# Substitutions in a minibinder against a Micromonosporaceae universal stress protein

The binder covers an exposed β-strand edge of its target, a universal stress protein from Micromonosporaceae, together with the adjoining sheet and parts of the flanking helices.

Target sequence: MANFRIVVGVDGSEGGRRALRWAVHEAAGRGGTVQAVAAWRWDEVDDDVIGSAAREDATAMLDRELGALPPFQREGVSIAGEVVEGRAADVLAAAAADADLLVLGSHGTSRLMHTVLGSVSEECIGKASCPVVVVPVGHELPHPAELAIPDPAN

Starting binder sequence (85 residues): GLRVEAELGKDFRIRVFDPDGNKIYSAIIYDPPAKEFAYNAKNILKSAIRTAKKKGRSKEEVDKLREDLLKPINEYLEMKRREDQ

The predicted pose of the binder on its target:
Amino acid sequence: MANFRIVVGVDGSEGGRRALRWAVHEAAGRGGTVQAVAAWRWDEVDDDVIGSAAREDATAMLDRELGALPPFQREGVSIAGEVVEGRAADVLAAAAADADLLVLGSHGTSRLMHTVLGSVSEECIGKASCPVVVVPVGHELPHPAELAIPDPAN
Amino acid sequence: GLRVEAELGKDFRIRVFDPDGNKIYSAIIYDPPAKEFAYNAKNILKSAIRTAKKKGRSKEEVDKLREDLLKPINEYLEMKRREDQ
């Protein structure tokens, strides 16, 4: 029962947040653990100002996303967070190499709204050695929130 | 060489820096009981070592990183075992 390990990609987007909530809920049902992973790339950005802000943003972003989970969702679930320098798909696939599940949002902060999957999720599916769960963003379906003001936090 | 910073409190946090001062890896484990800490710390250790290897660090640097990470890990584990009693 212990040791069911879920790796979830977190990037500050609503998709990443939905993926994180799903992963925590699933781990709670299995008595498992969640390893929340944020990837960033320093070496593709030569501007020191941008790089510094990006690095601190990833750490602060992950702390905020994990800290925002309601306490009732976190009870009984072991949670760890990591920030790893590298290409997101490579980082996530490596983190998940011996995991039971890799959980991702369908799209991250990238905006190719004409596709079913963002580039990171598509690449992870091709690289992963464990089952991959893709949690869709709810931008295409009507539901009660569409009849009212969308969540102001979004 | 690689440099490790650790913060041992309610949560366990580590940061790893390359010789130029760039942070190449960081991790946090939230307020874990001792059993959960040991499991998560093992995964963190694997991940940090993998990151250092991918950045091209020598075997000697990787071996030292492992030692430098195990010190705060073992210290935190002792702390949490006392709390669990």

The binder's third strand pairs with this edge, its Ser26, Ile28 and Tyr30 forming backbone hydrogen bonds with target Val83, Gly81 and Ile79, respectively. Its first helix lies across the neighboring surface, from target Ser78 to Glu85. All structures and effects described here come from computation rather than experiment. Each variant is built from and compared with the working design, the best one so far, and every substitution is in the binder.

(1) Glu36Asn with Lys55Asn is favored by the calculation over the starting design. The two sites lie at opposite ends of the first helix. Asn36 rests against target Ser78 as the glutamate did, and Asn55 replaces a salt bridge to target Glu85 with a hydrogen bond. Binder Thr51 also gains contact with target Val84. Neutral amides appear adequate at both sites, although neither substitution can be credited separately. Both are carried forward.

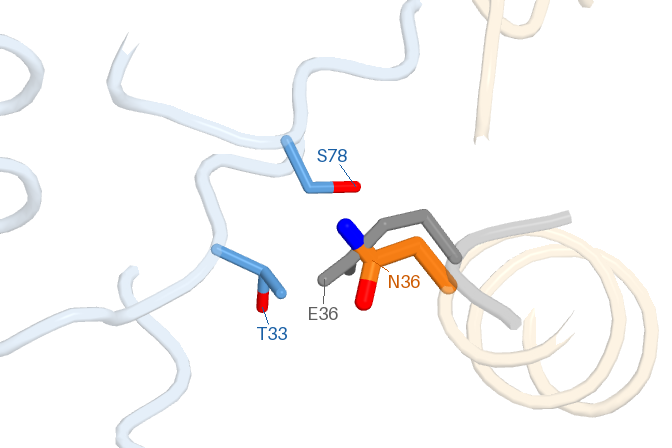
Glu36Asn beside target Thr33 and Ser78, with the old side chain in gray, the new one in orange and target residues in blue. Here and below, any dashes link polar atoms that lie close in one sampled model; the text counts only contacts that most of the models share.

(2) Ser26Leu is expected to give a much weaker binder. Serine pairs through its backbone with target Val83, whereas leucine pairs with target Gly81 and lies against that residue and Leu62. The binder shifts, and its Tyr25 loses both the hydrogen bond to target Glu82 and contact with Val84. The branched side chain probably cannot be accommodated in the original strand alignment.

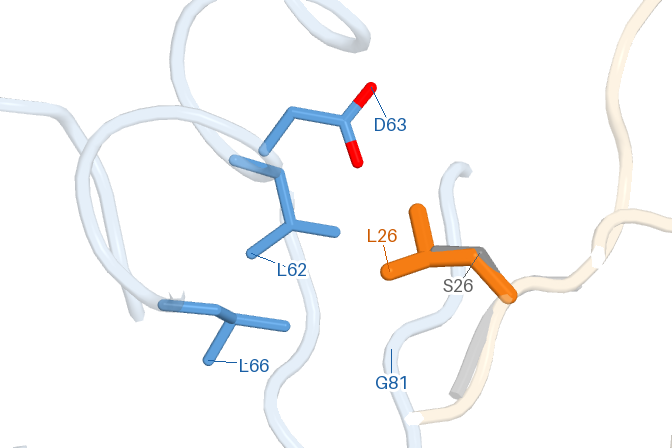
Ser26Leu with target Leu62, Asp63, Leu66 and Gly81, the old binder superimposed on the new pose.

(3) Ser26Trp makes the design less likely to bind, by the model. The backbone bond to target Val83 survives, and the indole adds contacts with target Thr59, Asp63 and Val83. However, binder Ile28 and Thr51 lose their packing against target Gly81 and Val84, respectively. Bulk here seems to gain local contact at the expense of the fit elsewhere.

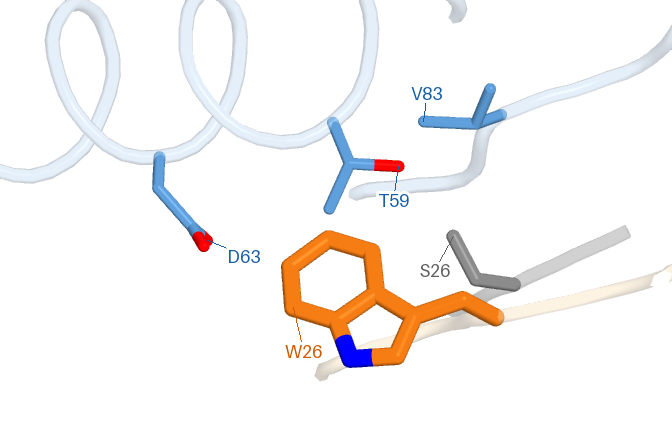
Ser26Trp with target Thr59, Asp63 and Val83.

(4) Ile29Leu with Tyr39Arg is strongly disfavored by the calculation. On the helix, Tyr39 spans target Asn3, Arg5 and Thr33, of which arginine retains only Asn3. On the strand, Leu29 meets target Ser78, where isoleucine only grazed Ile79 and Ala80. The binder shifts, loses its backbone bond to target Val83 and brings its Arg50 near target Arg5. Charge repulsion may contribute, as may altered strand packing.

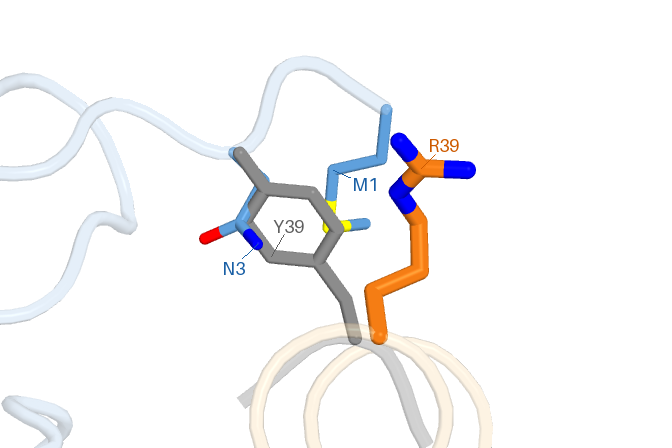
Tyr39Arg with target Met1 and Asn3, the old binder overlaid on the new pose.

(5) The variant carrying Arg13His and Ile29Val is expected to be a weaker binder. Histidine, on the second strand, gives up the arginine's salt bridge to target Asp63, while valine remains at the fringe of the interface, like isoleucine. Binder Asn43 gains a hydrogen bond to target Arg5, but binder Tyr39 comes away from target Arg5 and Thr33, and binder Ala27 from target Glu82. This lost packing may account for the result.

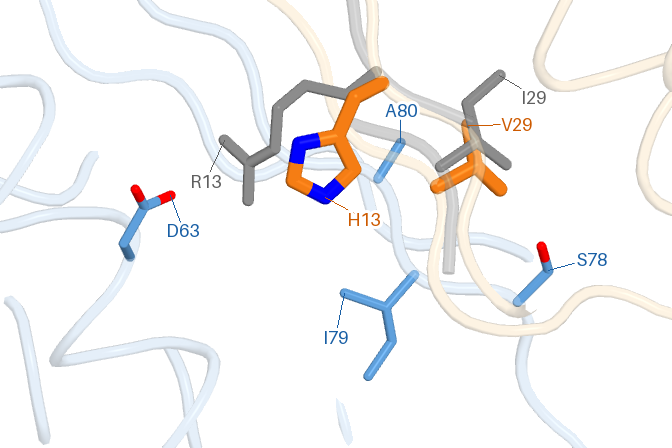
Ile29Val and Arg13His with target Asp63, Ser78, Ile79 and Ala80.

(6) With Asn40His, the design is expected to be a stronger binder. Asparagine at this helix position hydrogen-bonds to target Ser78 and touches Ala80. Histidine preserves the bond and packs against target Thr33, Ser78, Ile79 and Ala80, although binder Tyr39 loses contact with target Thr33. The flat, polar ring probably suits this patch by covering more surface while still satisfying the serine hydroxyl. His40 joins the working design.

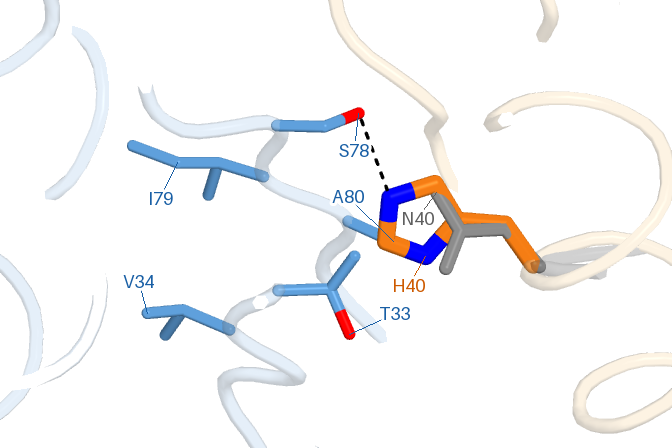
Asn40His with target Thr33, Val34, Ser78, Ile79 and Ala80.

(7) Arg13Asn is neither favored nor disfavored by the calculation. The short amide loses the salt bridge to target Asp63 and finds no lasting partner. The bridge apparently contributes little, as is common for ion pairs that compete with water. The working design retains Arg13.

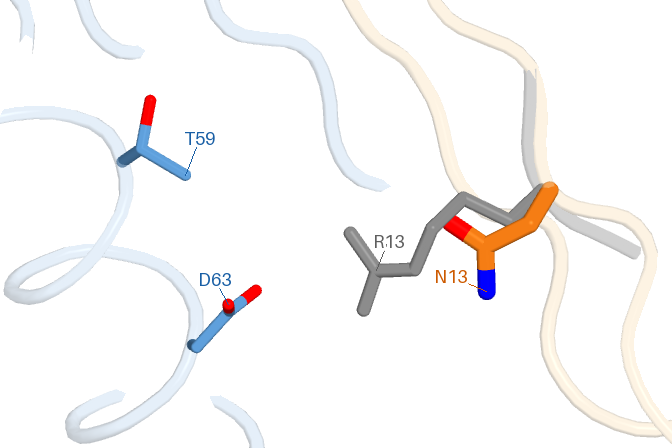
Arg13Asn with target Thr59 and Asp63.

(8) Arg13Lys leaves the design about as likely to bind, by the model, and is not adopted. Lysine conserves the positive charge but does not maintain the bridge to target Asp63 or any other steady contact. This again suggests that the bridge is dispensable, and points indirectly to Ile29Val as the cost in variant 5.

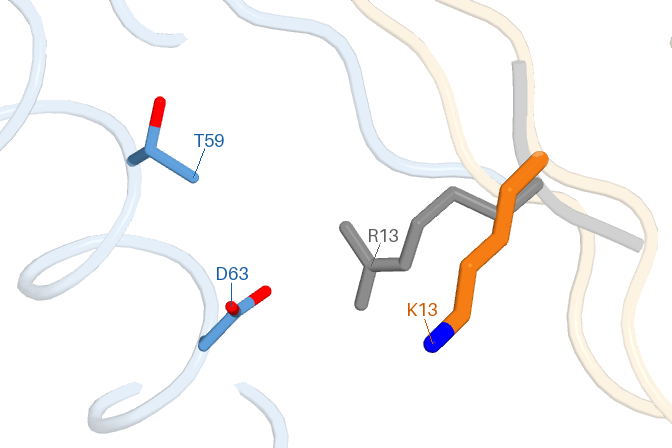
Arg13Lys with target Thr59 and Asp63.

(9) Lys23Leu with Tyr30Leu has no appreciable effect on expected binding strength. In the loop, a hydrogen bond from Lys23 to target Thr59 gives way to one between the Leu23 backbone and target Arg55. Leu30 reproduces the tyrosine's packing against target Leu66 and Ile79 and its backbone pairing, so these contacts do not require an aromatic ring. Neither substitution is kept.

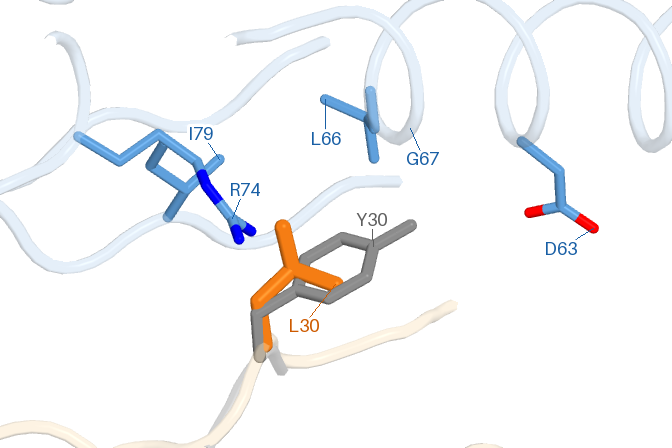
Tyr30Leu with target Asp63, Leu66, Gly67, Arg74 and Ile79.

(10) Ile29Phe and Ser47Arg together make the design far less likely to bind, by the model. Phe29 settles against target Ala80, which isoleucine only brushed. On the helix, Arg47 replaces the serine's hydrogen bond to target Glu82 with a salt bridge and reaches target Ala95. Meanwhile, binder His40 loses its hold on target Ser78, and binder Tyr39 on target Asn3. One or both larger side chains may prop the helix away from the sheet.

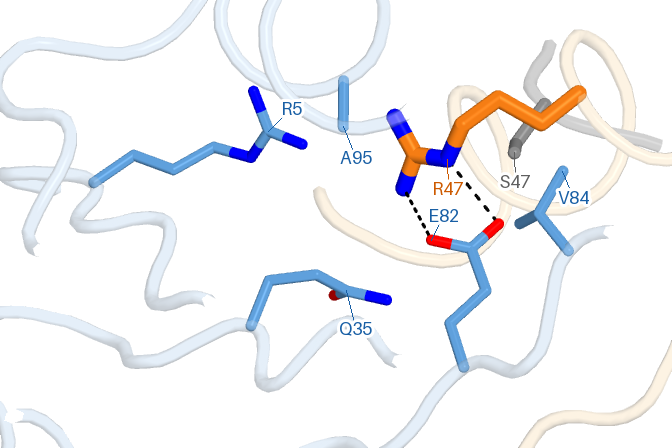
Ser47Arg with target Arg5, Gln35, Glu82, Val84 and Ala95.

(11) The calculation strongly disfavors Arg13Tyr with Ser26Asn. Tyr13 loses the bridge to target Asp63. Asn26 keeps the backbone bond to target Val83, packs against it and adds a hydrogen bond to target Thr59. These contacts do not explain so large a penalty. The earlier single substitutions make position 26 the likelier cause, although tyrosine at 13 is not tested alone.

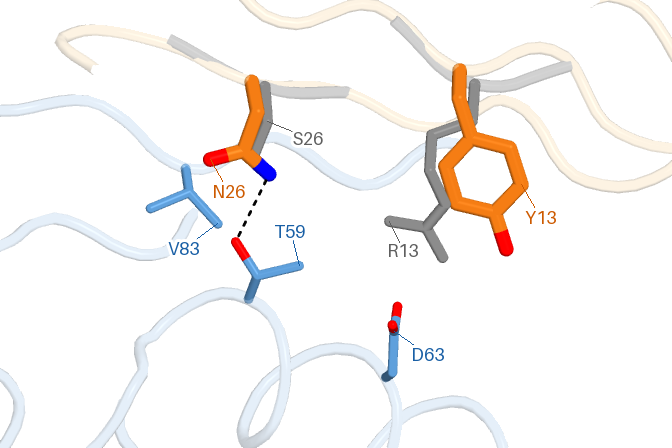
Ser26Asn and Arg13Tyr with target Thr59, Asp63 and Val83.

(12) Combining Ser26Gln with Tyr30Ala is expected to yield a weaker binder. The modelled complex takes a different arrangement, in which these positions pair with target Val132 and Val134 in place of Val83 and Ile79. Gln26 lies against target Pro131, and Ala30 against target Trp22 and Val135. Because backbone bonds are largely indifferent to sequence, side-chain fit probably helps decide which edge the strand selects.

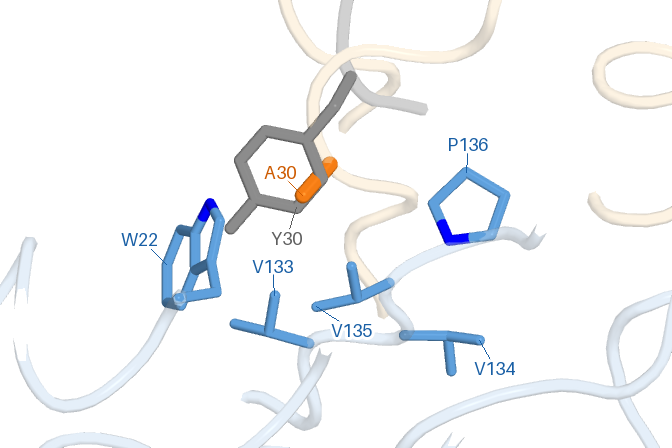
Tyr30Ala with target Trp22 and Val133 to Pro136, the old binder superimposed on the new pose.

(13) Ala27Thr with Ile29Tyr is far less likely to bind, by the model. In the working design, Ala27 sits against target Glu82 and Ile29 only skims the target. The variant cannot be placed reliably, so its contacts cannot be interpreted. Both side chains grow on the same face of the strand, which makes crowding a possible but unconfirmed cause.

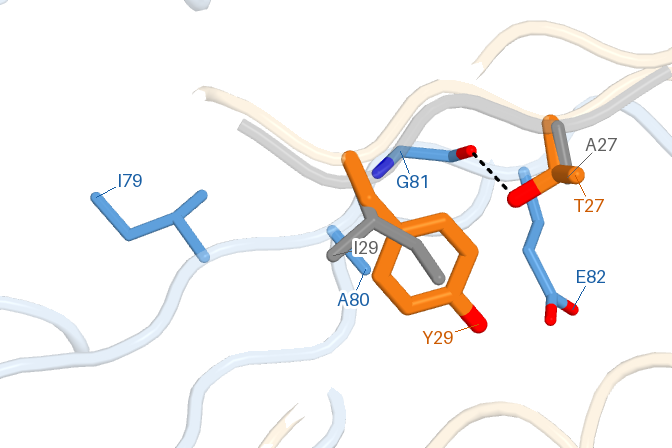
Ala27Thr and Ile29Tyr with target Ile79, Ala80, Gly81 and Glu82.

(14) The calculation is essentially indifferent to Lys54His. Near the end of the helix, lysine makes only glancing contact with target Asp90, and histidine does likewise with target Glu85. The position seems too peripheral for this exchange to matter, and Lys54 stays.

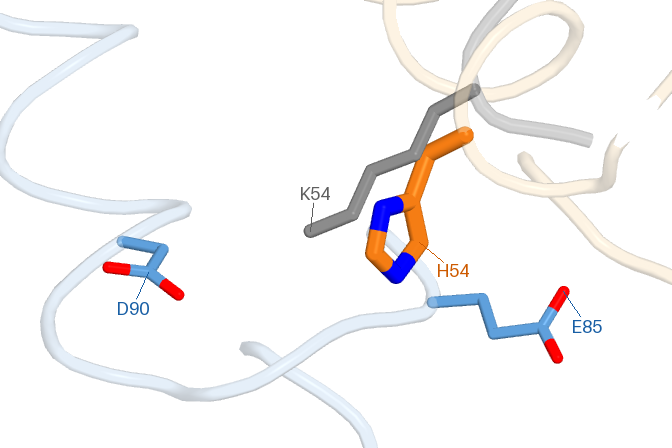
Lys54His with target Glu85 and Asp90.

(15) Tyr30Ala alone is expected to bind about as strongly as the working design. Alanine gives up the packing against target Leu66 and Ile79 but retains the backbone bond to Ile79, which appears to be the more relevant interaction. This implicates Ser26Gln, alone or in combination, in the decline of variant 12. Tyr30 is retained.

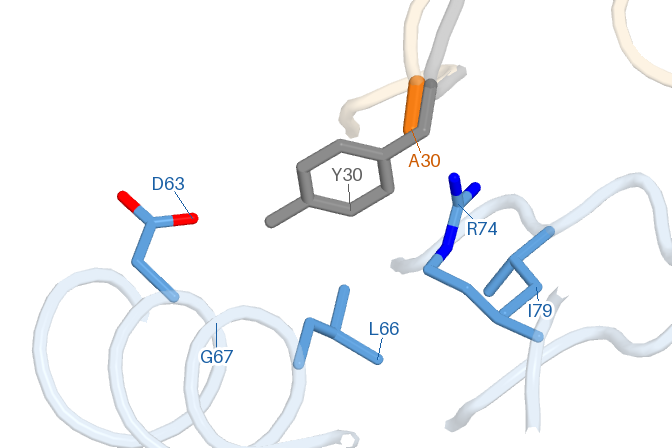
Tyr30Ala with target Asp63, Leu66, Gly67, Arg74 and Ile79.

(16) Ile24Tyr leaves the modelled likelihood of binding much the same and is not carried forward. At the start of the third strand, isoleucine lightly touches target Val83, Val84 and Glu85, and tyrosine only the last of these. The larger ring finds no substantial new contact.

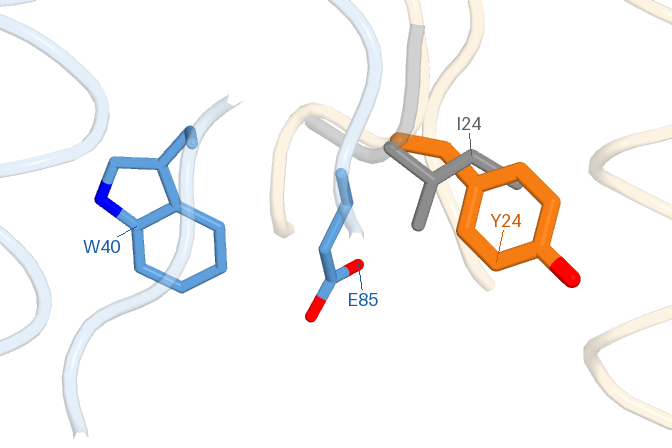
Ile24Tyr with target Trp40 and Glu85.

(17) Tyr25Phe with Ala27Ile is expected to be a much weaker binder. Phe25 still lies against target Glu82 and Val84 but lacks the hydroxyl that bonded to the glutamate. Ile27 touches that same glutamate, as alanine did. Surrounding a carboxylate with more hydrocarbon while removing a hydrogen-bond donor is plausibly costly, though the two effects are not separated.

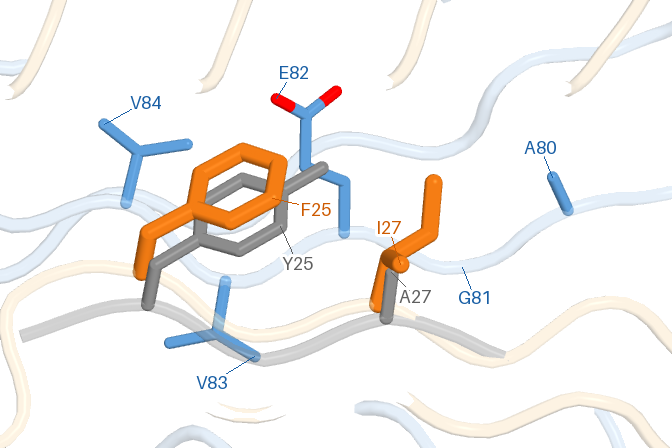
Tyr25Phe and Ala27Ile with target Ala80 through Val84.

(18) For Arg50Trp, the calculation shows no clear preference. Arginine on the helix touches target Ala94, while tryptophan spreads over target Val84, Asp90, Val91 and Ala94. Binder Lys46 also comes close to the like-charged target Arg5, which may offset any benefit of the broader packing. Arg50 remains.

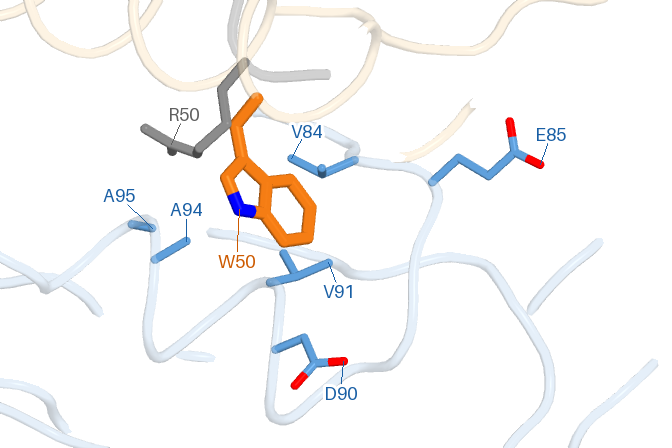
Arg50Trp with target Val84, Glu85, Asp90, Val91, Ala94 and Ala95.

(19) Lys46Arg is expected to be neither a stronger nor a weaker binder, and is not adopted. Either side chain reaches from the helix to form a salt bridge with target Asp98. Arginine also approaches target Arg5, to which binder Tyr39 gains a hydrogen bond. The repulsion and the new bond may roughly cancel.

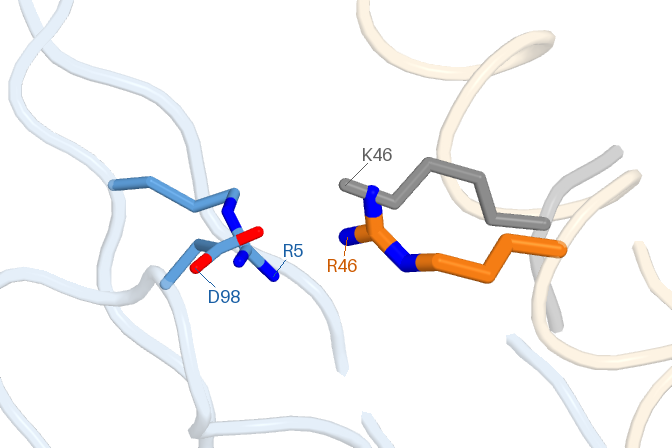
Lys46Arg with target Arg5 and Asp98.

The best design overall is variant 6, which carries Glu36Asn, Asn40His and Lys55Asn. The calculation favors it by a large margin over the starting design, and its interface is predicted with confidence.

Final binder sequence: GLRVEAELGKDFRIRVFDPDGNKIYSAIIYDPPAKNFAYHAKNILKSAIRTAKKNGRSKEEVDKLREDLLKPINEYLEMKRREDQ

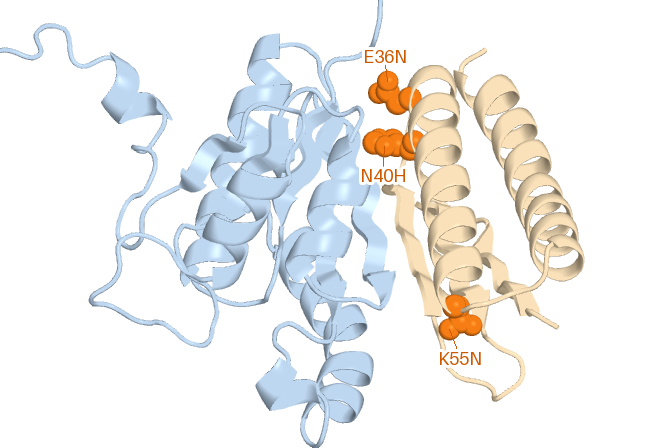
The whole final complex, with the target in pale blue, the binder in pale orange and the side chains that differ from the start as orange spheres.

Against this target, the predictions favor a binder strand whose positions 26, 28 and 30 pair with the backbone of target Val83, Gly81 and Ile79. A small serine is preferred at 26, where every variant with a larger residue is disfavored, though not in proportion to size. On the helix, the clearest preference is for histidine at 40, which combines a hydrogen bond to target Ser78 with packing on the surrounding sheet. Neutral asparagines at 36 and 55 are favored as a pair.

Evidence from paired substitutions also supports keeping the hydroxyls of binder Tyr25 and Ser47 next to target Glu82, along with a small alanine at 27, isoleucine at 29 and tyrosine at 39. Binder positions 13, 23, 24, 30, 46, 50 and 54 each tolerate at least one alternative, without predicted gain. The predictions argue against added bulk in the middle of the pairing strand, fewer polar partners for target Glu82, and new contacts that come at the cost of strand alignment or the seating of the helix.